The ribonuclease domain of this bacterial colicin E3-like protein poses a mixed chemical problem. The site is mostly loop, with hydrophobic side chains and exposed backbone lying near a cluster of charges, so a binder has to cover greasy surface without stranding polar groups.

Target sequence: MPWVPLPQASFLRSLRSDFKGEKRWYSHDGKRIYTWDGEHGGEVEVFDKQGRHLGVADPITAQLIKPPVRGRRIDV

Starting 73-residue minibinder: DGDDDEDEMTYLVVVAADMSDEDKKNEVRSMTREFLRNWGMNYKITKIEKAEEFELDGKRRYAIYEVKLKKIQ

In silico complex, binder last:
Amino acid sequence: MPWVPLPQASFLRSLRSDFKGEKRWYSHDGKRIYTWDGEHGGEVEVFDKQGRHLGVADPITAQLIKPPVRGRRIDV
Amino acid sequence: DGDDDEDEMTYLVVVAADMSDEDKKNEVRSMTREFLRNWGMNYKITKIEKAEEFELDGKRRYAIYEVKLKKIQ
């Protein structure tokens, strides 16, 4: 599958972001970290503050559409 | 000792912010149950809390809810 760019309408575009090896977005309450997964049809990976995977969210609606993948983490 | 990491999870649901609190929670429950069914997850809802509100696309406000789930034995 070709890599999918982040849509302009994504909820991520309203969030604070930084770069730590990849671009990361932060929920307004600081409890969640989001990353963009362009390889799986344009999905948002969701992590908690400890870097544990919470699931996959739709980039437009922010709705969680897949459950967590065991062992998937990011460095925090 | 090896089964406690699968007993609890947090699910996230996004609903329109301009509904009553009762309607939002009902929609959250419905969406959560549909998610659990679609993924074959035998969990029950133990808590529903509003986490934050945000504005999407500059037009509408949405609320994100945290849903605490516990595995049914």

All structures here are modelled, and effects on binding are computed from them rather than measured.

At the start, the binder's first strand hydrogen-bonds to target Q63 and L64, its second helix covers target I65 to P67, and its E52 and E66 form salt bridges with target R32. Each variant is made from the baseline, the best design so far, and mutations always refer to the binder.

## Variant 1: the second strand

E52Q/F54L is predicted to bind far worse than the starting design. Binder E52 pairs with target R32 and hydrogen-bonds to the backbone of target H28 and D29, while F54 only grazes the surface. The variant has no reliable pose. Losing the charge is a plausible cause, though the two mutations cannot be separated.

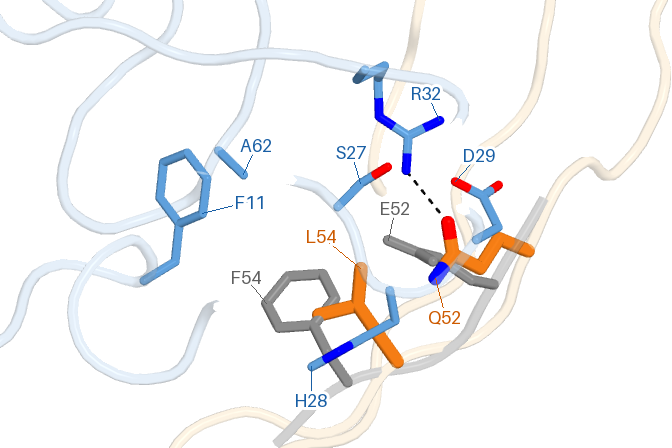
E52Q/F54L near target F11, H28, D29, R32 and A62, with old side chains gray, new ones orange and target residues blue. Only one of the repeated predictions is pictured each time, with dashes for its possible hydrogen bonds; the discussion ignores those that don't recur across predictions.

## Variant 2: two strands and a loop

Y11Q/D57N/I64L ranks higher and becomes the baseline. Binder Q11 gives up the tyrosine's hydrogen bonds but still rests on target L64, and N57 now brushes target A9. On the third strand, leucine packs against target R32, which isoleucine hardly reached. That closer fit may contribute.

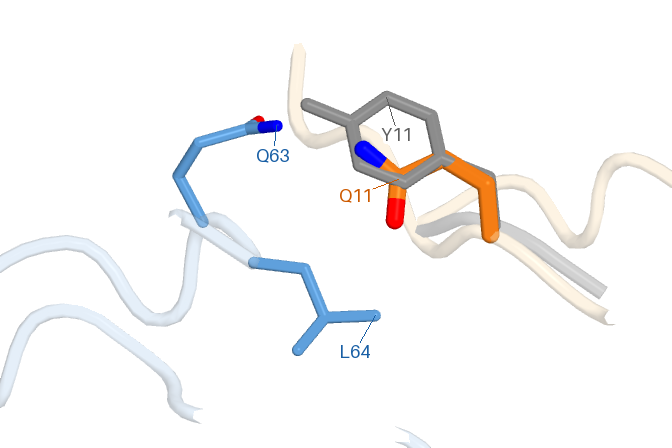
Y11Q beside target Q63 and L64.

## Variant 3: positions 9, 11 and 57

M9A/Q11V/N57Y scores far below the baseline. On the binder's first strand, M9 lies against target P68 and Q11 against target L64. Shorter side chains may lose that packing, but the variant cannot be placed well enough to tell.

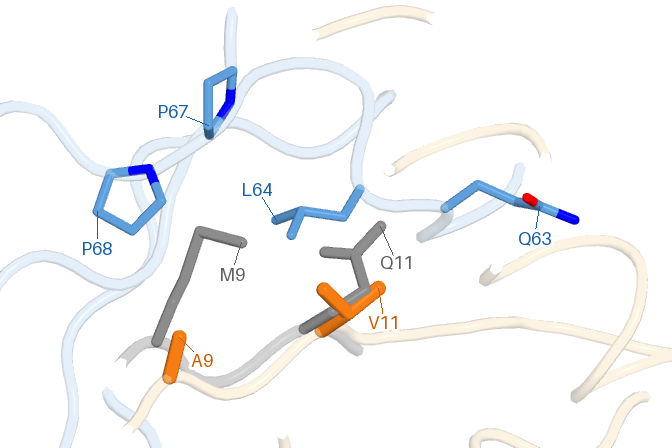
M9A and Q11V with target Q63, L64, P67 and P68.

## Variant 4: a ring on the third strand

Predicted affinity is much lower for N57D/L64Y, and no convincing complex emerges. Aspartate at binder position 57 was compatible with the starting pose, so suspicion falls on the tyrosine, which may be too bulky where leucine meets target R32.

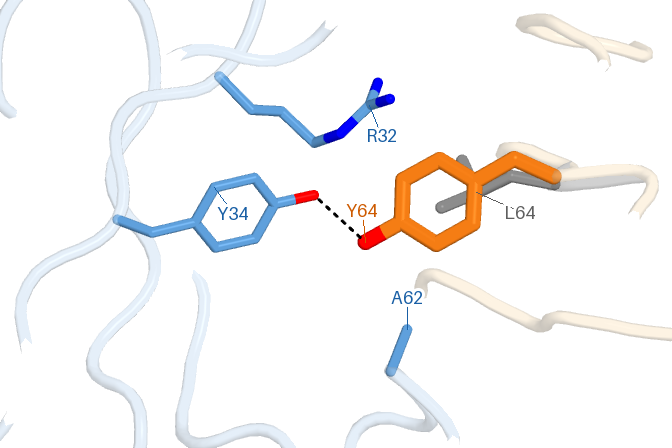
L64Y near target R32, Y34 and A62.

## Variant 5: across two strands

Q11M/A51N/F54T is expected to be a much weaker binder. In the baseline, Q11 packs against target L64, A51 skims target D29 and R32, and F54 lightly meets target H28, T61 and A62. Without a dependable new pose, these modest contacts do not identify a cause.

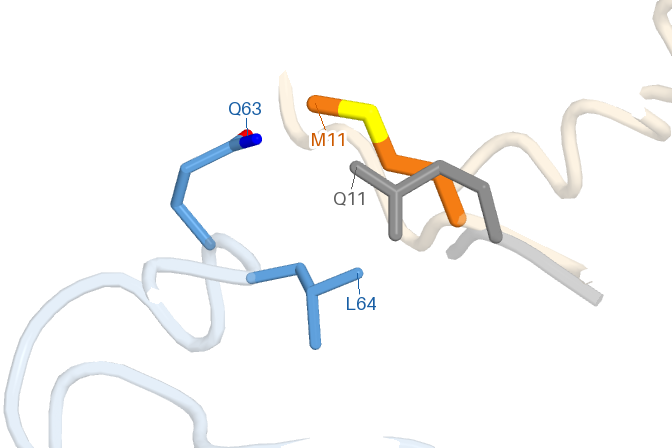
Q11M beside target Q63 and L64.

## Variant 6: the terminus and the sheet

D1W/V14S/E52N ranks far lower. Binder N52 only grazes target H28 and R32, losing the glutamate's salt bridge and hydrogen bonds. S14 engages target T61 in place of A62 and Q63, and binder L12 also loses its backbone bond to target Q63. W1 finds no lasting partner. New packing on target I60 and A62 apparently cannot offset the disruption of two polar anchors.

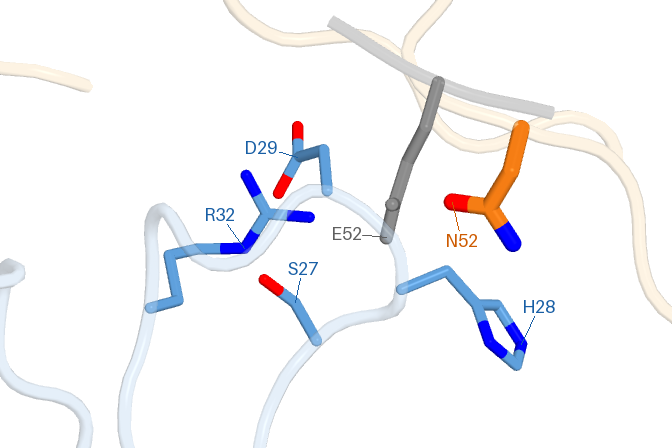
E52N with target S27, H28, D29 and R32.

## Variant 7: two hydrophobic replacements

T10L/E66W is predicted to bind much worse, and its placement is uncertain. Binder T10 has only glancing contacts, whereas E66 forms a salt bridge with target R32. Replacing that carboxylate with a large neutral ring seems the likelier problem.

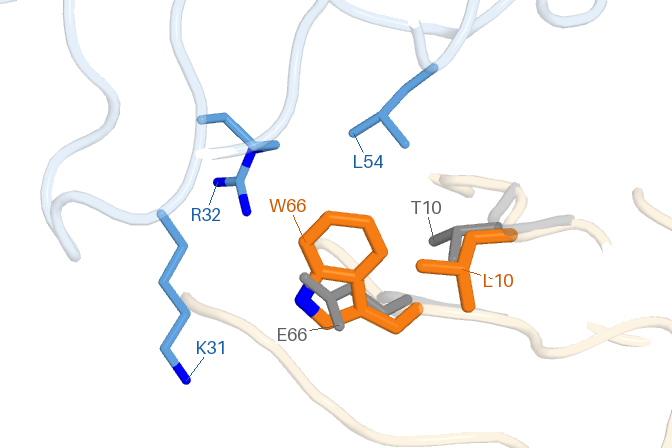
T10L/E66W near target K31, R32 and L54.

## Variant 8: the two helices

D5E/M31K scores above the baseline and is carried forward. Binder position 5 has no stable contact before or after, and lysine at 31 just brushes target Q63, as methionine did. The contacts do not explain the gain.

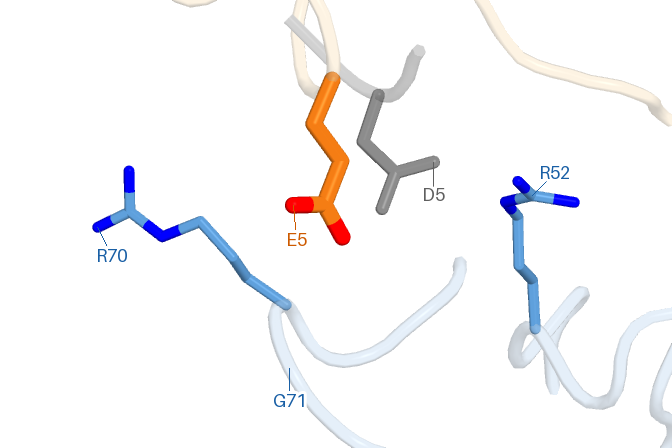
D5E with target R52, R70 and G71.

## Variant 9: away from the interface

With D23E/Y62M, predicted affinity is higher, and both mutations join the baseline. Neither position, on the second helix and third strand respectively, holds a target contact, and binder L56 loses its packing against target F11. The reason for the improvement is unclear.

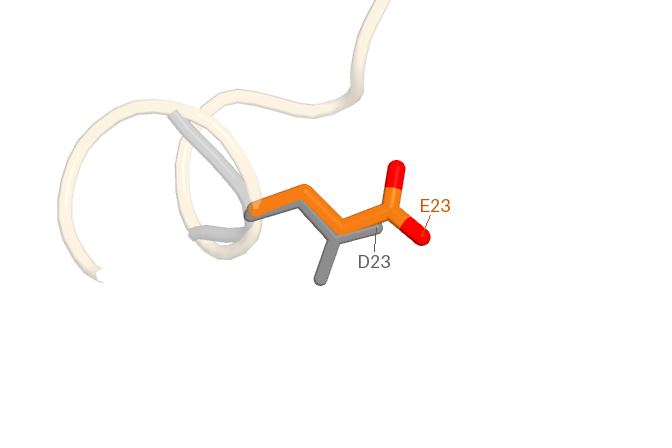
D23E, with no target residue close enough to draw.

## Variant 10: a hydroxyl and an amide

F35Y/E52N ranks far below the baseline and yields no trustworthy pose. Binder F35 lies across target I65, K66 and P67, where an added hydroxyl could be awkward to bury. E52N again removes a charged partner of target R32. Either could account for the drop.

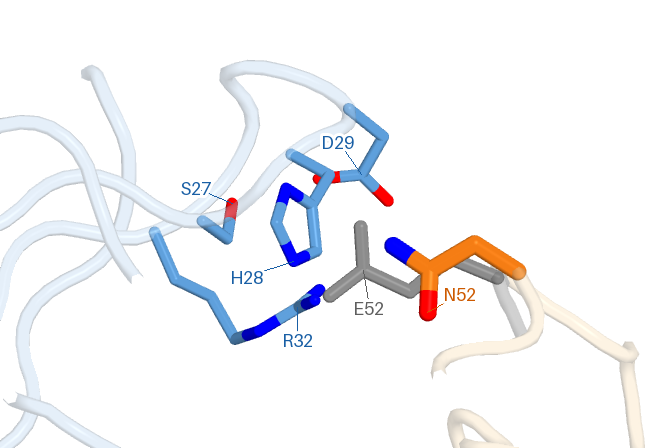
E52N laid onto the earlier design's pose, near target S27, H28, D29 and R32.

## Variant 11: two reversions

E5D/N57D scores about level with the baseline, which stays unchanged. Binder position 5 loses a faint contact with target R52, and either residue at 57 brushes target A9. This suggests that D5E and D57N mattered little in the earlier gains, and further implicates L64Y in variant 4.

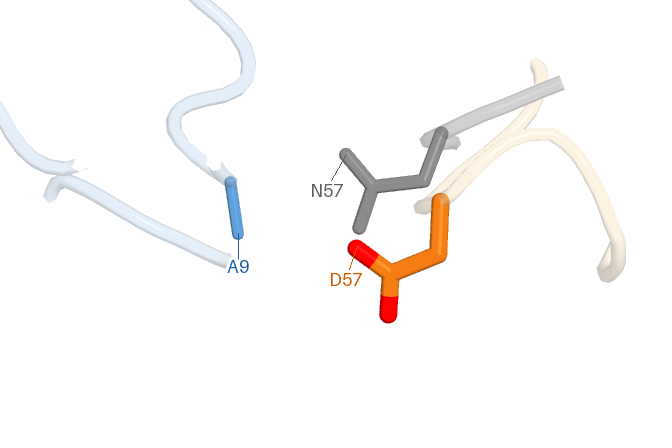
N57D beside target A9.

## Variant 12: two leucines and the loop

L12A/N57Y/L64E is expected to be a far weaker binder. Binder L12 packs against target R32 and L64 while making backbone hydrogen bonds, and the binder's own L64 also leans on target R32. The new pose is unresolved, but removing both leucines plausibly strips the hydrophobic support around that arginine.

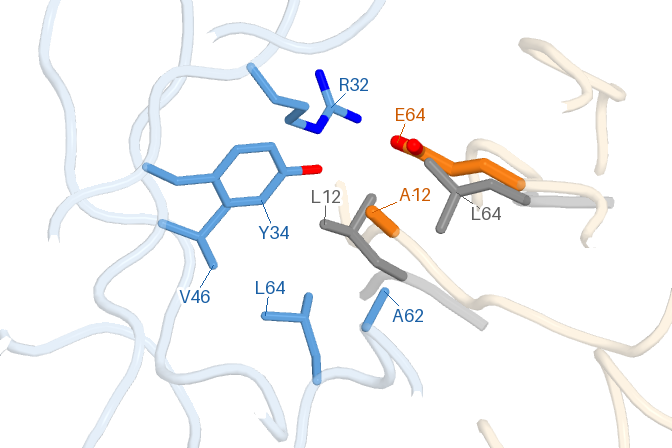
L12A and L64E among target R32, Y34, V46, A62 and L64.

## Variant 13: a charge reversal

Predicted affinity falls sharply with V13L/E52K, and the binder has no settled position. Binder V13 scarcely meets target Q63. Lysine at 52 would turn the salt bridge with target R32 into a repulsion, consistent with the poor showing of every variant that replaces E52.

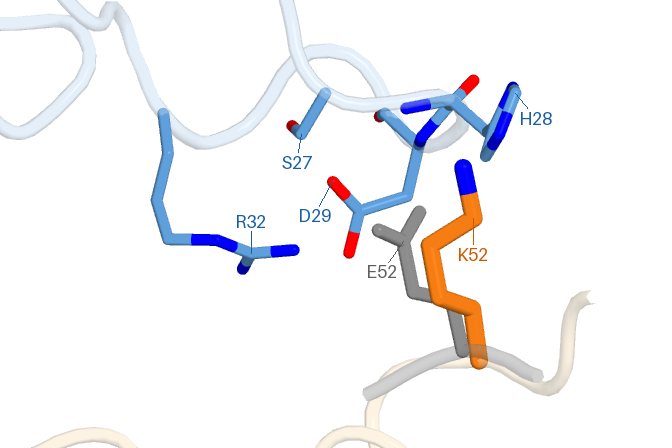
E52K overlaid on the earlier design's pose, with target S27, H28, D29 and R32.

## Variant 14: a loop and the second strand

M41A/A51R ranks much lower, with no reliable geometry to inspect. Alanine probably forfeits the packing of binder M41 on target P67, while arginine at 51 would bring bulk and positive charge near target K31 and R32.

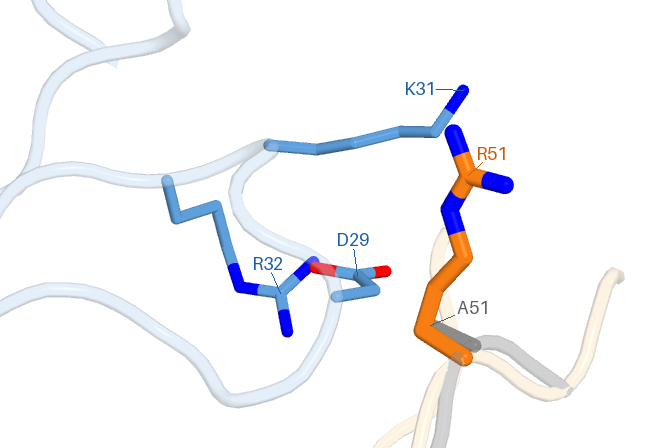
A51R near target D29, K31 and R32.

## Variant 15: positions 5 and 51

E5W/A51K is predicted to bind far worse. Binder W5 gains packing on target P67, but K51 sits near the like charge of target K31, and binder E52 loses its hydrogen bonds to the backbone of target H28 and D29. Asparagine, arginine and lysine at 51 all accompany large drops, so size may matter as well as charge, although none is tested alone.

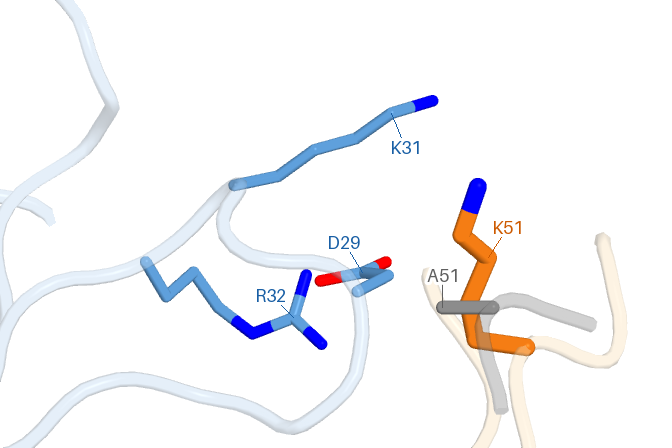
A51K near target D29, K31 and R32.

## Variant 16: positions 11 and 50

Q11N/K50F ranks higher and becomes the baseline. Binder N11 loses glutamine's hydrogen bond to the backbone of target L64 and now only grazes that residue, while F50 makes no persistent contact. Elsewhere, binder M9 gains packing on target P67, L12 on target V46, and F35 on target L64. The interface may settle more snugly, though neither mutation can be credited alone.

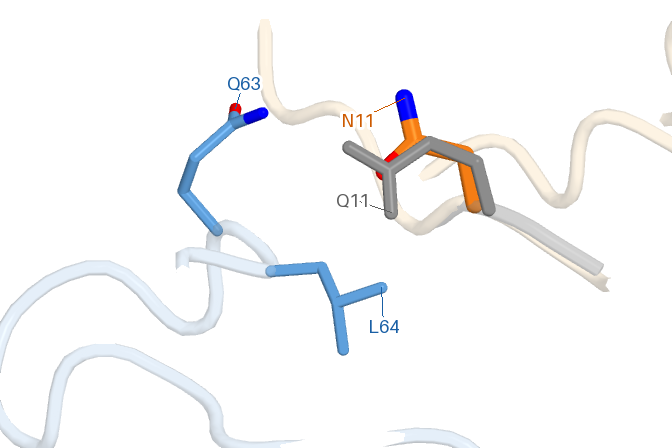
Q11N beside target Q63 and L64.

## The final design

Variant 16 is the best overall and is predicted to bind far better than the start. It carries D5E/Y11N/D23E/M31K/K50F/D57N/Y62M/I64L, and its interface is modelled with confidence.

Final sequence: DGDDEEDEMTNLVVVAADMSDEEKKNEVRSKTREFLRNWGMNYKITKIEFAEEFELNGKRRMALYEVKLKKIQ

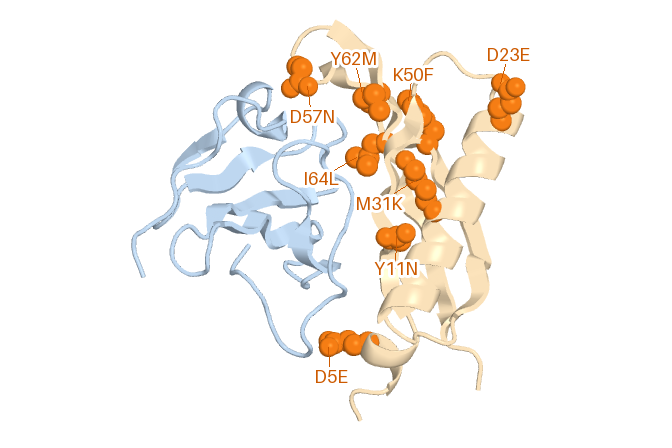
The final complex, with the target pale blue, the binder pale orange and side chains that differ from the start as orange spheres.

## What this target wants

The predictions favor a binder strand that makes backbone hydrogen bonds to target Q63 and L64, with aliphatic side chains at binder positions 12 and 14. Around it, binder M9, F35, W39 and M41 give hydrophobic cover to target L64 through P68, while F54 and L56 cover target A62 and I60. They also favor glutamates facing the arginines: binder E52 and E66 at target R32, and E6, never varied, at target R70.

Binder position 51 seems best kept small, and leucine appears to suit position 64, whereas side-chain hydrogen bonds from position 11 look dispensable. Because mutations always come in groups, these preferences are inferences. With that caution, the predictions argue against neutralizing or reversing the acids at 52 and 66, adding positive charge near target K31 and R32, putting a ring or an acid at binder position 64, and trimming the hydrophobic side chains that carry the interface.